Comparing minibinder variants against a GIY-YIG nuclease family protein

The target is a GIY-YIG nuclease family protein from Algoriphagus.

Target sequence: MTALFFVYILYSGSKDRYYIGQTENLEERLFQQNSGYFKKSHTHGIKDWKVVHKISSLSRKQAVNIELHIKRARKRKYLEDHQKYPEISQKLVEYYSDSTQ

Starting minibinder: MSKHQKRQIKVAERILDLLDQIEAKIEEVDDEHYDLIDDAKYYATRLDMSEKRFEAAIDYLDGIANESDDDEALMHKKKAQKLIKEELAKIKAQ

Co-folded model of the target and the binder:
């Protein structure tokens, strides 16, 4: 498989909430999140999601691992730090670069 | 049985246990439901399987979380369960 996956962080200004996910198609996923496609999701009913951070060029397994790492550390400052300091994401990509071996 | 093989059996069994807990919550989703799905995905990354089967497992687990229809979510859970049972059988046959 190619390295076509993203981990993304969404922010809703109206609800002051973050959401973390992974996808192969970020534009489609953002549209789905904002259109109420995922009726059972925690994001349902929020229509102003914006991508505030993304980590690109990931294998599927890298994306899953990084998504889960960020979700487990899900503190507002940590999410803000990813946005401000690219090396935080770069270190995660390096840490999980061997996860497929 | 090797140390690695024993660990792989425990990983597969943990995923199956998580899938049972996920099924119990399909009709009344809460925060624990999504945490269980995330945990199952974590253990899937630790199970030795082909890339194609790993991607299928993740697709099925994501399907449980993303489907609005309870019957479709249950179908994805059953597909994940069948896949992991097959992997467990392969590990035990080694």
């Amino acid at each position: 498989m190619t390295a076509l996956f993203f981990v993304y962080i969404l922010y809703s200004g109206s609800k002051d909430r973050y959401y973390i996910g992974q996808t192969e198609n970020l534009e489609e996923r953002l549209f789905q999140q904002n259109s109420g496609y995922f009726k059972k999701s925690h994001t349902h009913g929020i229509k102003d999601w914006k991508v505030v951070h993304k980590i690109s060029s990931l294998s599927r397994k890298q994306a899953v691992n990084i998504e889960l790492h960020i979700k487990r550390a899900r503190k507002r400052k940590y999410l803000e730090d990813h946005q401000k300091y690219p090396e935080i994401s770069q270190k995660l990509v390096e840490y999980y670069s061997d996860s497929t071996q | 049985m090797s140390k690695h093989q024993k660990r792989q059996i425990k990983v597969a069994e943990r995923i199956l246990d998580l899938l049972d807990q996920i099924e119990a919550k399909i009709e009344e989703v809460d925060d624990e439901h999504y945490d269980l799905i995330d945990d199952a995905k974590y253990y899937a990354t630790r199970l030795d399987m082909s890339e194609k089967r790993f991607e299928a497992a993740i697709d099925y687990l994501d399907g449980i979380a993303n489907e609005s229809d309870d019957d479709e979510a249950l179908m994805h859970k059953k597909k994940a369960q069948k896949l992991i049972k097959e992997e467990l059988a392969k590990i035990k046959a080694q």

Every structure and every effect on binding described here is a computer prediction, not a measurement.

The first round gives the binder glutamine in place of Asp31, leucine in place of Asp62 and tyrosine in place of Ser68. Asp31, on helix 2, grazes target His42, and Ser68, in a loop, rests against target Lys39. Asp62, on helix 3, hydrogen-bonds to target Gln22 and forms a salt bridge with target Arg60. Predicted binding is greatly reduced, so the starting design remains the parent, the design on which further mutations are made. The variant cannot be placed reliably on the target. Leucine can make neither of Asp62's polar interactions, though any of these mutations could be responsible.

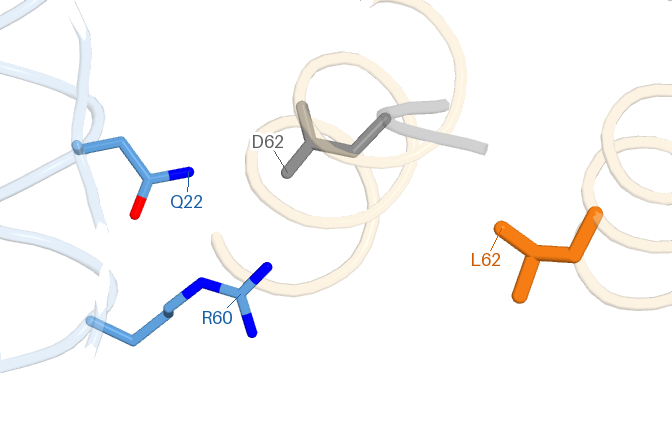
Leucine in place of Asp62, overlaid on the parent's pose near target Gln22 and Arg60, with the old side chain gray, the new one orange and target residues blue. Each close-up shows one of several predicted models, with close polar atoms joined by dashes; the description keeps to bonds found in a majority of the models.

Round two tries methionine in place of Glu55, tryptophan in place of Ile58 and arginine in place of Asp70. On helix 3, Glu55 lies against target Arg60, and Ile58 against target Arg60 and Val64. Asp70, on helix 4, pairs with target Lys40. This is expected to be a much weaker binder and is dropped. Again no dependable binding arrangement emerges. Crowding by tryptophan and repulsion between the new arginine and target Lys40 are both plausible causes.

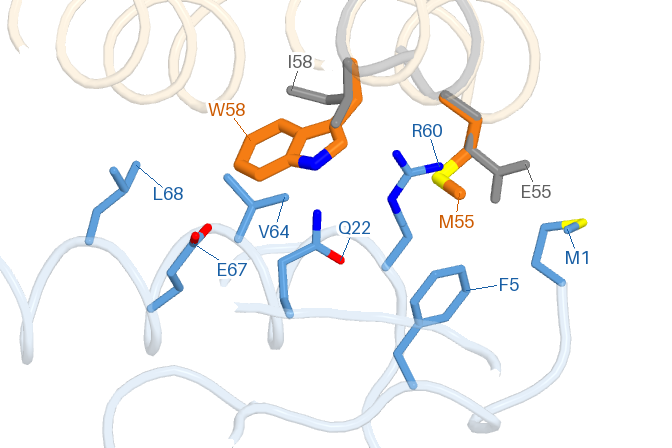
Tryptophan in place of Ile58 and methionine in place of Glu55, overlaid on the parent's pose near target Arg60 and Val64.

Round three puts alanine in place of the binder's Glu67, a loop residue that only brushes target Lys40. Predicted affinity increases sharply, and this variant becomes the parent. Ala67 makes a hydrogen bond from its backbone to that of target Lys40, although binder Asp39 loses its salt bridge to target Arg72. Since the new bond involves no side chain, removing the long, charged glutamate may simply let the loop settle against the target.

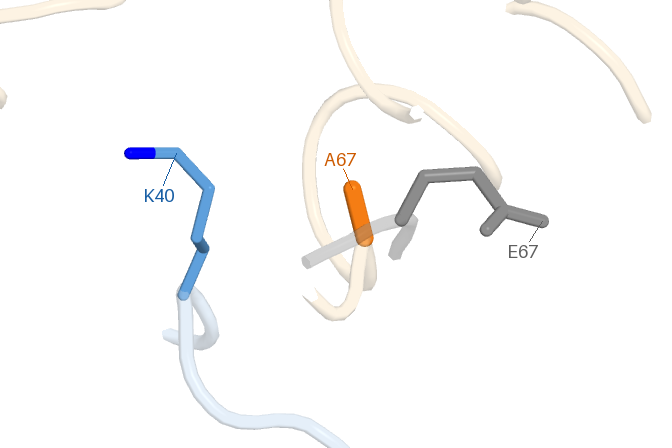
Alanine in place of the binder's Glu67, beside target Lys40.

Next comes serine in place of Glu55, which leans on target Arg60. Predicted binding is improved, and the serine is kept. Ser55 hydrogen-bonds to that arginine through both its backbone and its hydroxyl group. A short polar side chain appears to suit this spot better than a long one, even one with a complementary charge.

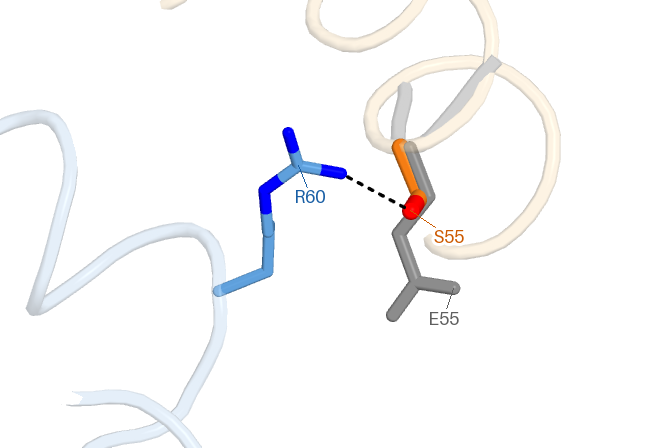
Serine in place of Glu55, beside target Arg60.

Round five combines valine in place of Thr45, arginine in place of Ser55 and glutamate in place of Asp62. Thr45, on helix 2, lightly touches target Lys61, Val64 and Asn65. Ser55 bonds to target Arg60, and Asp62 to target Gln22 and Arg60. The variant is predicted to bind worse, and the parent stands. Val45 meets target Val64, and Arg55 reaches target Phe5 and Glu24 but sits beside the positive target Arg60. Glu62 keeps the aspartate's partners while nearing the negative target Glu67. These like charges may outweigh the gains.

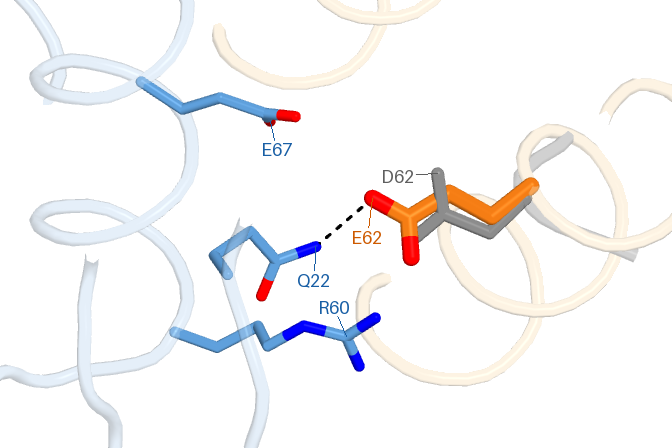
Glutamate in place of Asp62, with target Gln22, Arg60 and Glu67.

Round six introduces lysine in place of Ala65, a helix 3 residue whose backbone bonds to the backbone of target Ser41. Predicted affinity decreases, so alanine stays. That bond disappears, as does the one from binder Asn66 to the same serine, and Lys65 lies near target Lys71. Repulsion between the lysines probably unsettles the neighbouring binder loop.

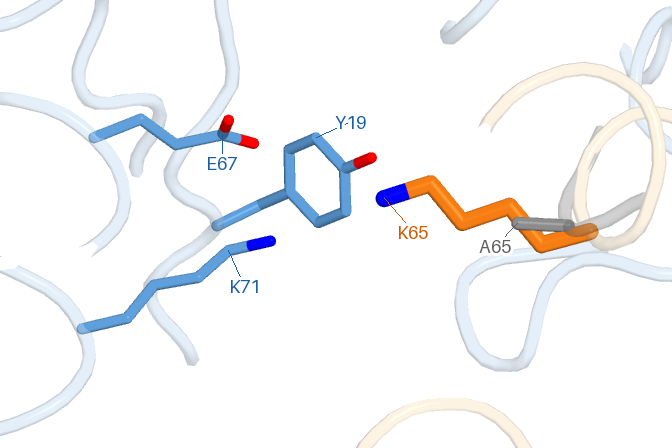
Lysine in place of Ala65, with target Tyr19, Glu67 and Lys71.

Round seven has glutamine in place of Tyr42, tyrosine in place of Asp59 and tryptophan in place of Asp70. Tyr42, on helix 2, rests on target Arg72, while Asp59, on helix 3, and Asp70 form salt bridges with target Arg60 and Lys40 respectively. Predicted binding is much reduced, and the set is discarded. Gln42 hydrogen-bonds to target Arg72, but Tyr59 finds no lasting partner and Trp70 only skims target Lys40. The lost salt bridges may contribute, though the mutations cannot be judged separately here.

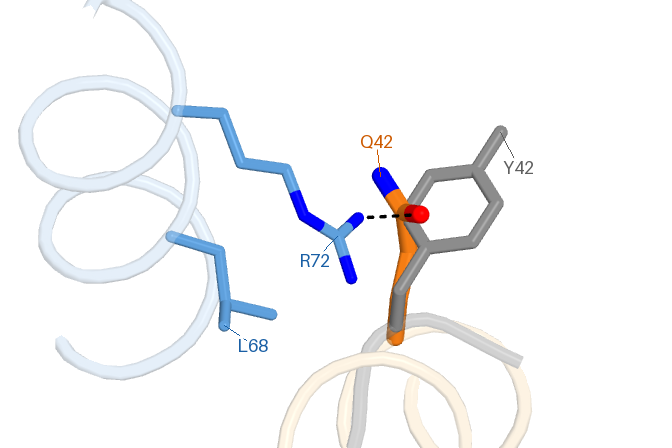
Glutamine in place of Tyr42, with target Leu68 and Arg72.

Round eight alters the loop between helices 3 and 4, with threonine in place of Ala67, asparagine in place of Ser68 and serine in place of Asp69. Ala67 has its backbone bond to target Lys40, while Ser68 and Asp69 make only glancing contact with target Lys39 and Lys40 respectively. The result is expected to be a stronger binder, and all three mutations pass into the parent. Thr67 bonds backbone to backbone with target Lys39 and Lys40 and nestles against the latter. Asn68 also bonds to the backbone of target Lys39, and Ser69 stays peripheral. Closer pairing of the binder and target loops is the likely benefit.

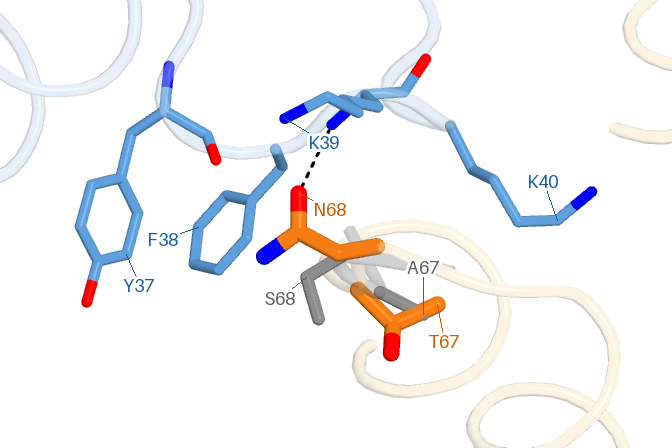
Threonine in place of Ala67 and asparagine in place of Ser68, with target Tyr37, Phe38, Lys39 and Lys40.

Round nine tests tyrosine in place of Phe54, whose ring extends from helix 3 to target Arg60, Lys61 and Val64. Predicted binding is essentially unchanged, and the parent keeps phenylalanine. Tyr54 still covers target Arg60 and Lys61, though no longer target Val64. Keeping an aromatic ring seems to preserve most of what this position offers.

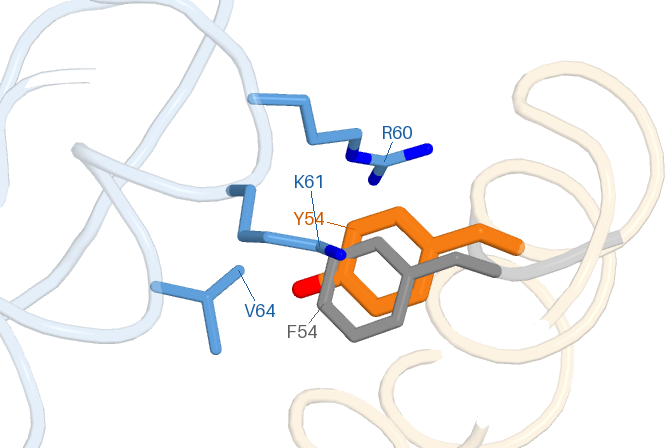
Tyrosine in place of Phe54, with target Arg60, Lys61 and Val64.

In round ten the mutation is leucine in place of Thr67, which lies against target Lys40 and bonds to the backbone there and at target Lys39. The variant is predicted to bind worse and is set aside. Leu67 retains only the backbone bond to target Lys40. Threonine branches close to the main chain and favors extended conformations, which may help align this loop in a way leucine does not.

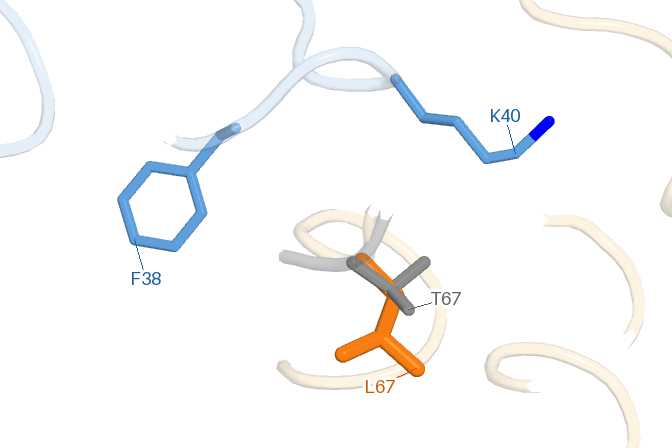
Leucine in place of Thr67, with target Phe38 and Lys40.

Round eleven puts tyrosine in place of Asp70, the salt-bridge partner of target Lys40. Predicted affinity stays about level, and the mutation is not carried forward. The ring now lies against that lysine, which gains hydrogen bonds with binder His33 and Ile64 while losing those with binder Ile26 and Tyr34. The salt bridge thus looks replaceable when other contacts compensate.

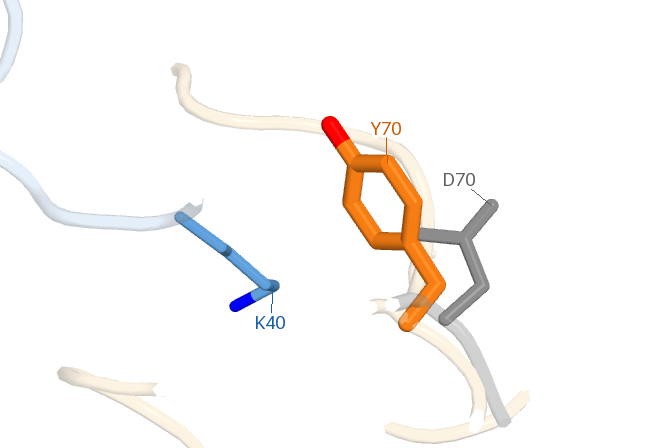
Tyrosine in place of Asp70, beside target Lys40.

Round twelve tries aspartate in place of Ile58, which sits against target Arg60 and Val64. Predicted affinity decreases steeply, and isoleucine is retained. Asp58 gains a hydrogen bond to target Gln22 and a salt bridge to target Arg60, but it leaves target Val64, and binder Asp62 loses its own bond to target Gln22. The new polar contacts probably cannot repay the cost of stripping water from a charge where a hydrophobic group used to fit.

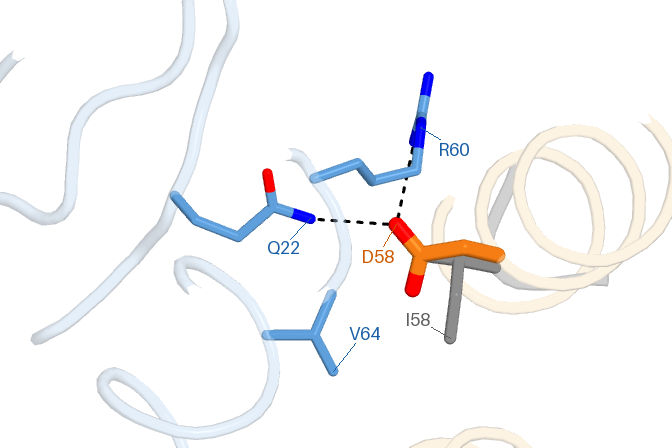
Aspartate in place of Ile58, with target Gln22, Arg60 and Val64.

Round thirteen puts glutamate in place of Ile58, at the same contact with target Arg60 and Val64. This too is expected to be a far weaker binder, leaving the parent as it was. The longer Glu58 touches both target residues, so reach alone is unlikely to be the problem. Together, the two acids suggest that this site needs a nonpolar side chain, despite the arginine next to it.

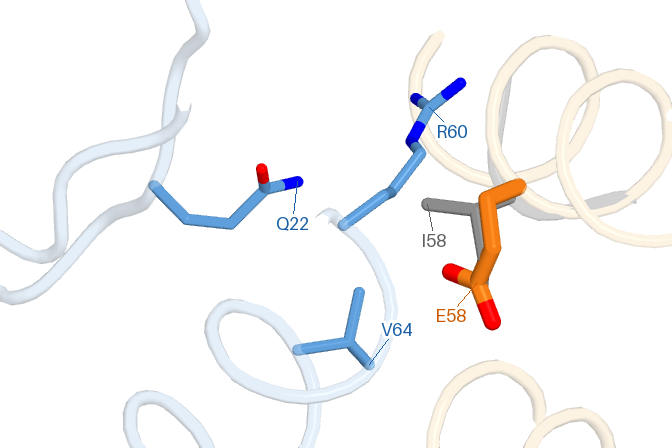
Glutamate in place of Ile58, with target Gln22, Arg60 and Val64.

Round fourteen brings asparagine in place of Tyr42, the ring lying on target Arg72. There is little change in predicted binding, and tyrosine stays. Asn42 scarcely reaches target Leu68 and Arg72, which suggests that the ring's contact contributes little.

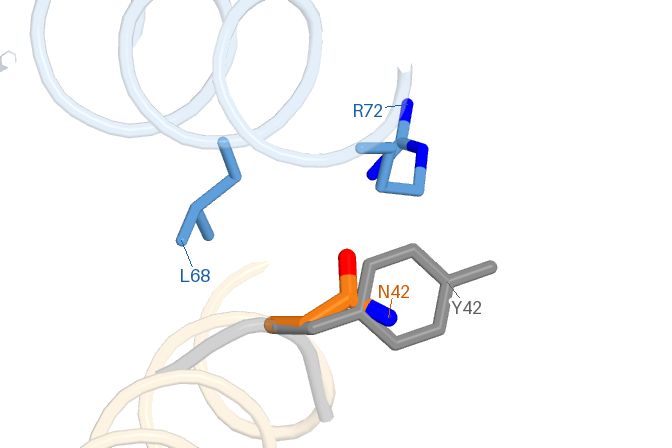
Asparagine in place of Tyr42, with target Leu68 and Arg72.

Round fifteen joins threonine in place of Asp31, histidine in place of Arg46 and tryptophan in place of Thr67. In the parent, Asp31 hydrogen-bonds to target His42, Arg46 on helix 2 grazes target Gln101, and Thr67 pairs with the backbone of target Lys39 and Lys40. The combination is predicted to bind far worse and is dropped. Thr31 loses the hydrogen bond, His46 has no consistent contact, and Trp67 holds target Lys40 but releases target Lys39. Backbone bonds from binder Ile26 and Ala65 also vanish, pointing to a wider disturbance along the target loop.

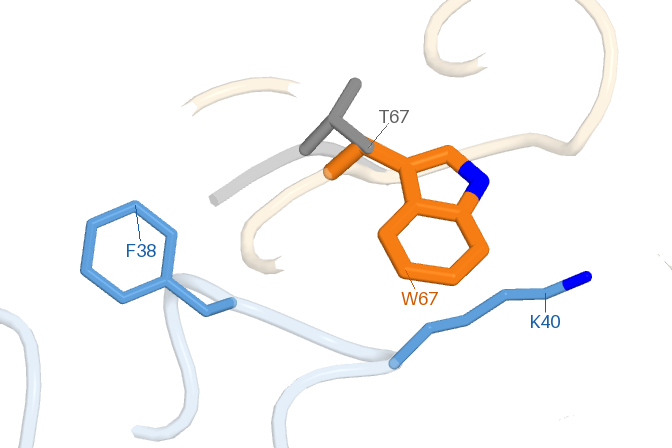
Tryptophan in place of Thr67, with target Phe38 and Lys40.

Round sixteen changes helix 2, with asparagine in place of Asp31, isoleucine in place of Asp38 and glutamate in place of Tyr42. Asp31 bonds to target His42, Asp38 touches target Leu68 and forms a salt bridge with target Lys71, and Tyr42 lies on target Arg72. Predicted binding is greatly reduced, and none is kept. Asn31 only brushes target His42, Ile38 touches target Leu68 and Lys71 without the charge pairing, and Glu42 gains a salt bridge to target Arg72. That gain apparently fails to offset the polar contacts lost at the aspartates and elsewhere.

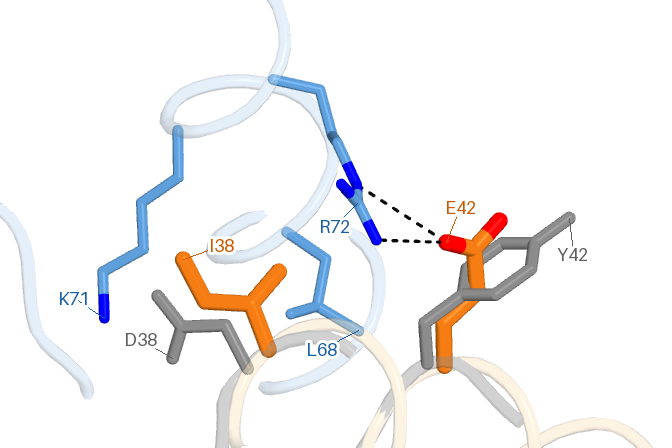
Isoleucine in place of Asp38 and glutamate in place of Tyr42, with target Leu68, Lys71 and Arg72.

Round seventeen uses arginine in place of Lys41 on helix 2, and tryptophan in place of both Asp59 and Asp70. The original residues form salt bridges with target Glu67, Arg60 and Lys40 respectively. Predicted affinity decreases substantially, so the parent stands. Arg41 preserves its bridge and Trp70 leans on target Lys40, but Trp59 makes no stable contact. Because position 70 tolerates an aromatic tyrosine, losing Asp59 is a reasonable suspect, although it is never mutated alone.

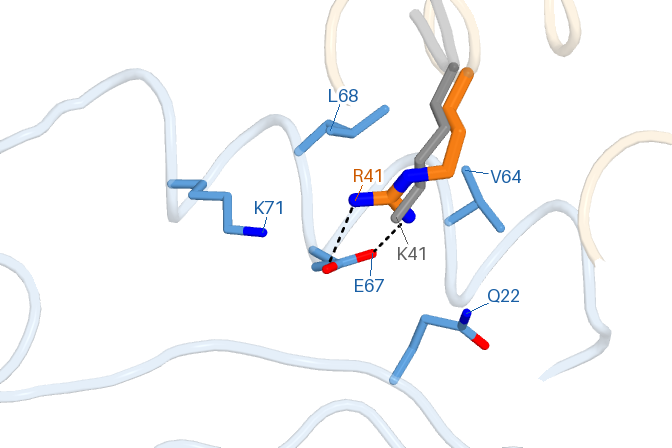
Arginine in place of Lys41, with target Glu67, Leu68 and Lys71.

Round eighteen tests histidine in place of Asn68, which hydrogen-bonds to the backbone of target Lys39. The variant is predicted to bind about as well as the parent, which keeps asparagine. His68 bonds instead to the backbone of target Tyr37 and rests against that residue, apparently an even trade.

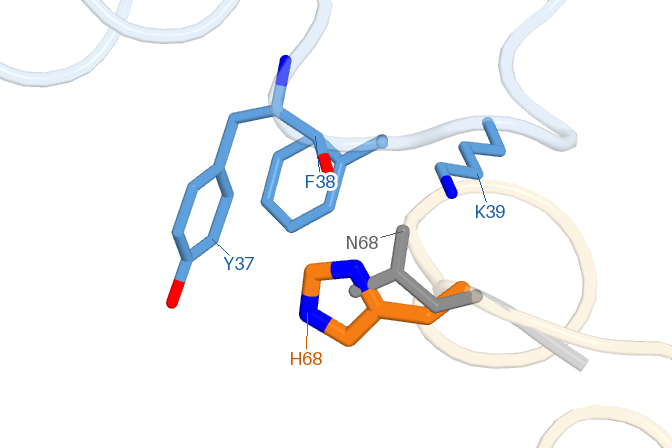
Histidine in place of Asn68, with target Tyr37, Phe38 and Lys39.

Round nineteen combines tyrosine in place of Asp62, alanine in place of Thr67 and glutamate in place of Asp70. Asp62 engages target Gln22 and Arg60, Thr67 the backbone of target Lys39 and Lys40, and Asp70 the charge of target Lys40. This is expected to be a much weaker binder and is not adopted. Tyr62 contacts target Gln22 and Glu67 but cannot form the salt bridge, Ala67 merely skims the target loop, and Glu70 has no settled partner. Losing contacts at both the target's Arg60 and its loop probably explains the decline.

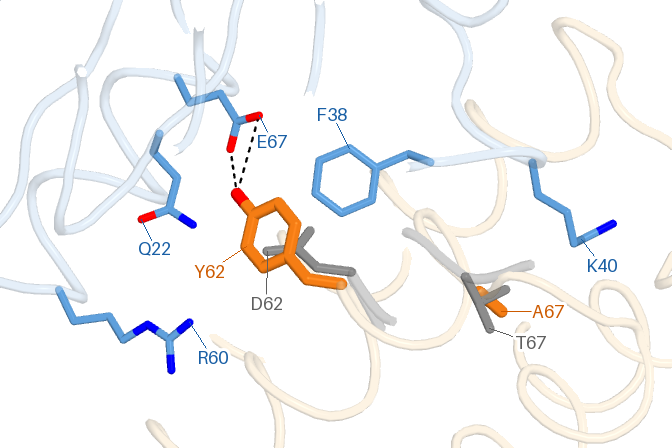
Tyrosine in place of Asp62 and alanine in place of Thr67, with target Gln22, Lys40, Arg60 and Glu67.

The best design of the series is the parent from round eight, which is predicted to bind far better than the start, with a confidently modelled interface. It carries serine in place of Glu55, threonine in place of Glu67, asparagine in place of Ser68 and serine in place of Asp69.

Final sequence: MSKHQKRQIKVAERILDLLDQIEAKIEEVDDEHYDLIDDAKYYATRLDMSEKRFSAAIDYLDGIANTNSDDEALMHKKKAQKLIKEELAKIKAQ

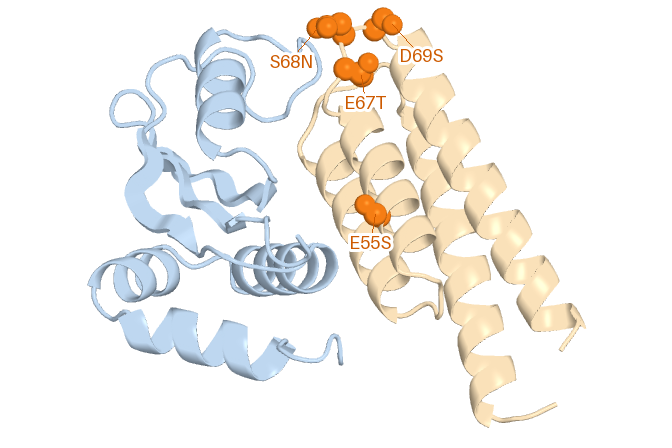
The whole final complex, with the target pale blue, the binder pale orange and side chains that differ from the start as orange spheres.

Against this target, the predictions favor a binder that pairs its backbone with the target loop around Lys39, Lys40 and Ser41. That means a compact residue at binder position 67, where alanine does better than glutamate and threonine better than leucine, and alanine over lysine at position 65. Either asparagine or histidine serves at position 68. Binder Ile26, Asp31 and Tyr34 also hydrogen-bond to this target loop, though none is tested alone.

Around target Arg60 and Val64, the predictions favor hydrophobic Ile58 on the binder, flanked by an aromatic ring at position 54 and a small hydrogen-bonding serine at 55. They also support keeping binder Asp59 and Asp62 opposite target Arg60, and binder Asp38 opposite target Lys71, although that evidence comes only from combined mutations. Binder positions 42 and 70 appear more forgiving. The changes to avoid, as modelled, are an acid at position 58, new charges beside like charges on the target, and combinations that trade salt-bridging aspartates for bulky uncharged side chains.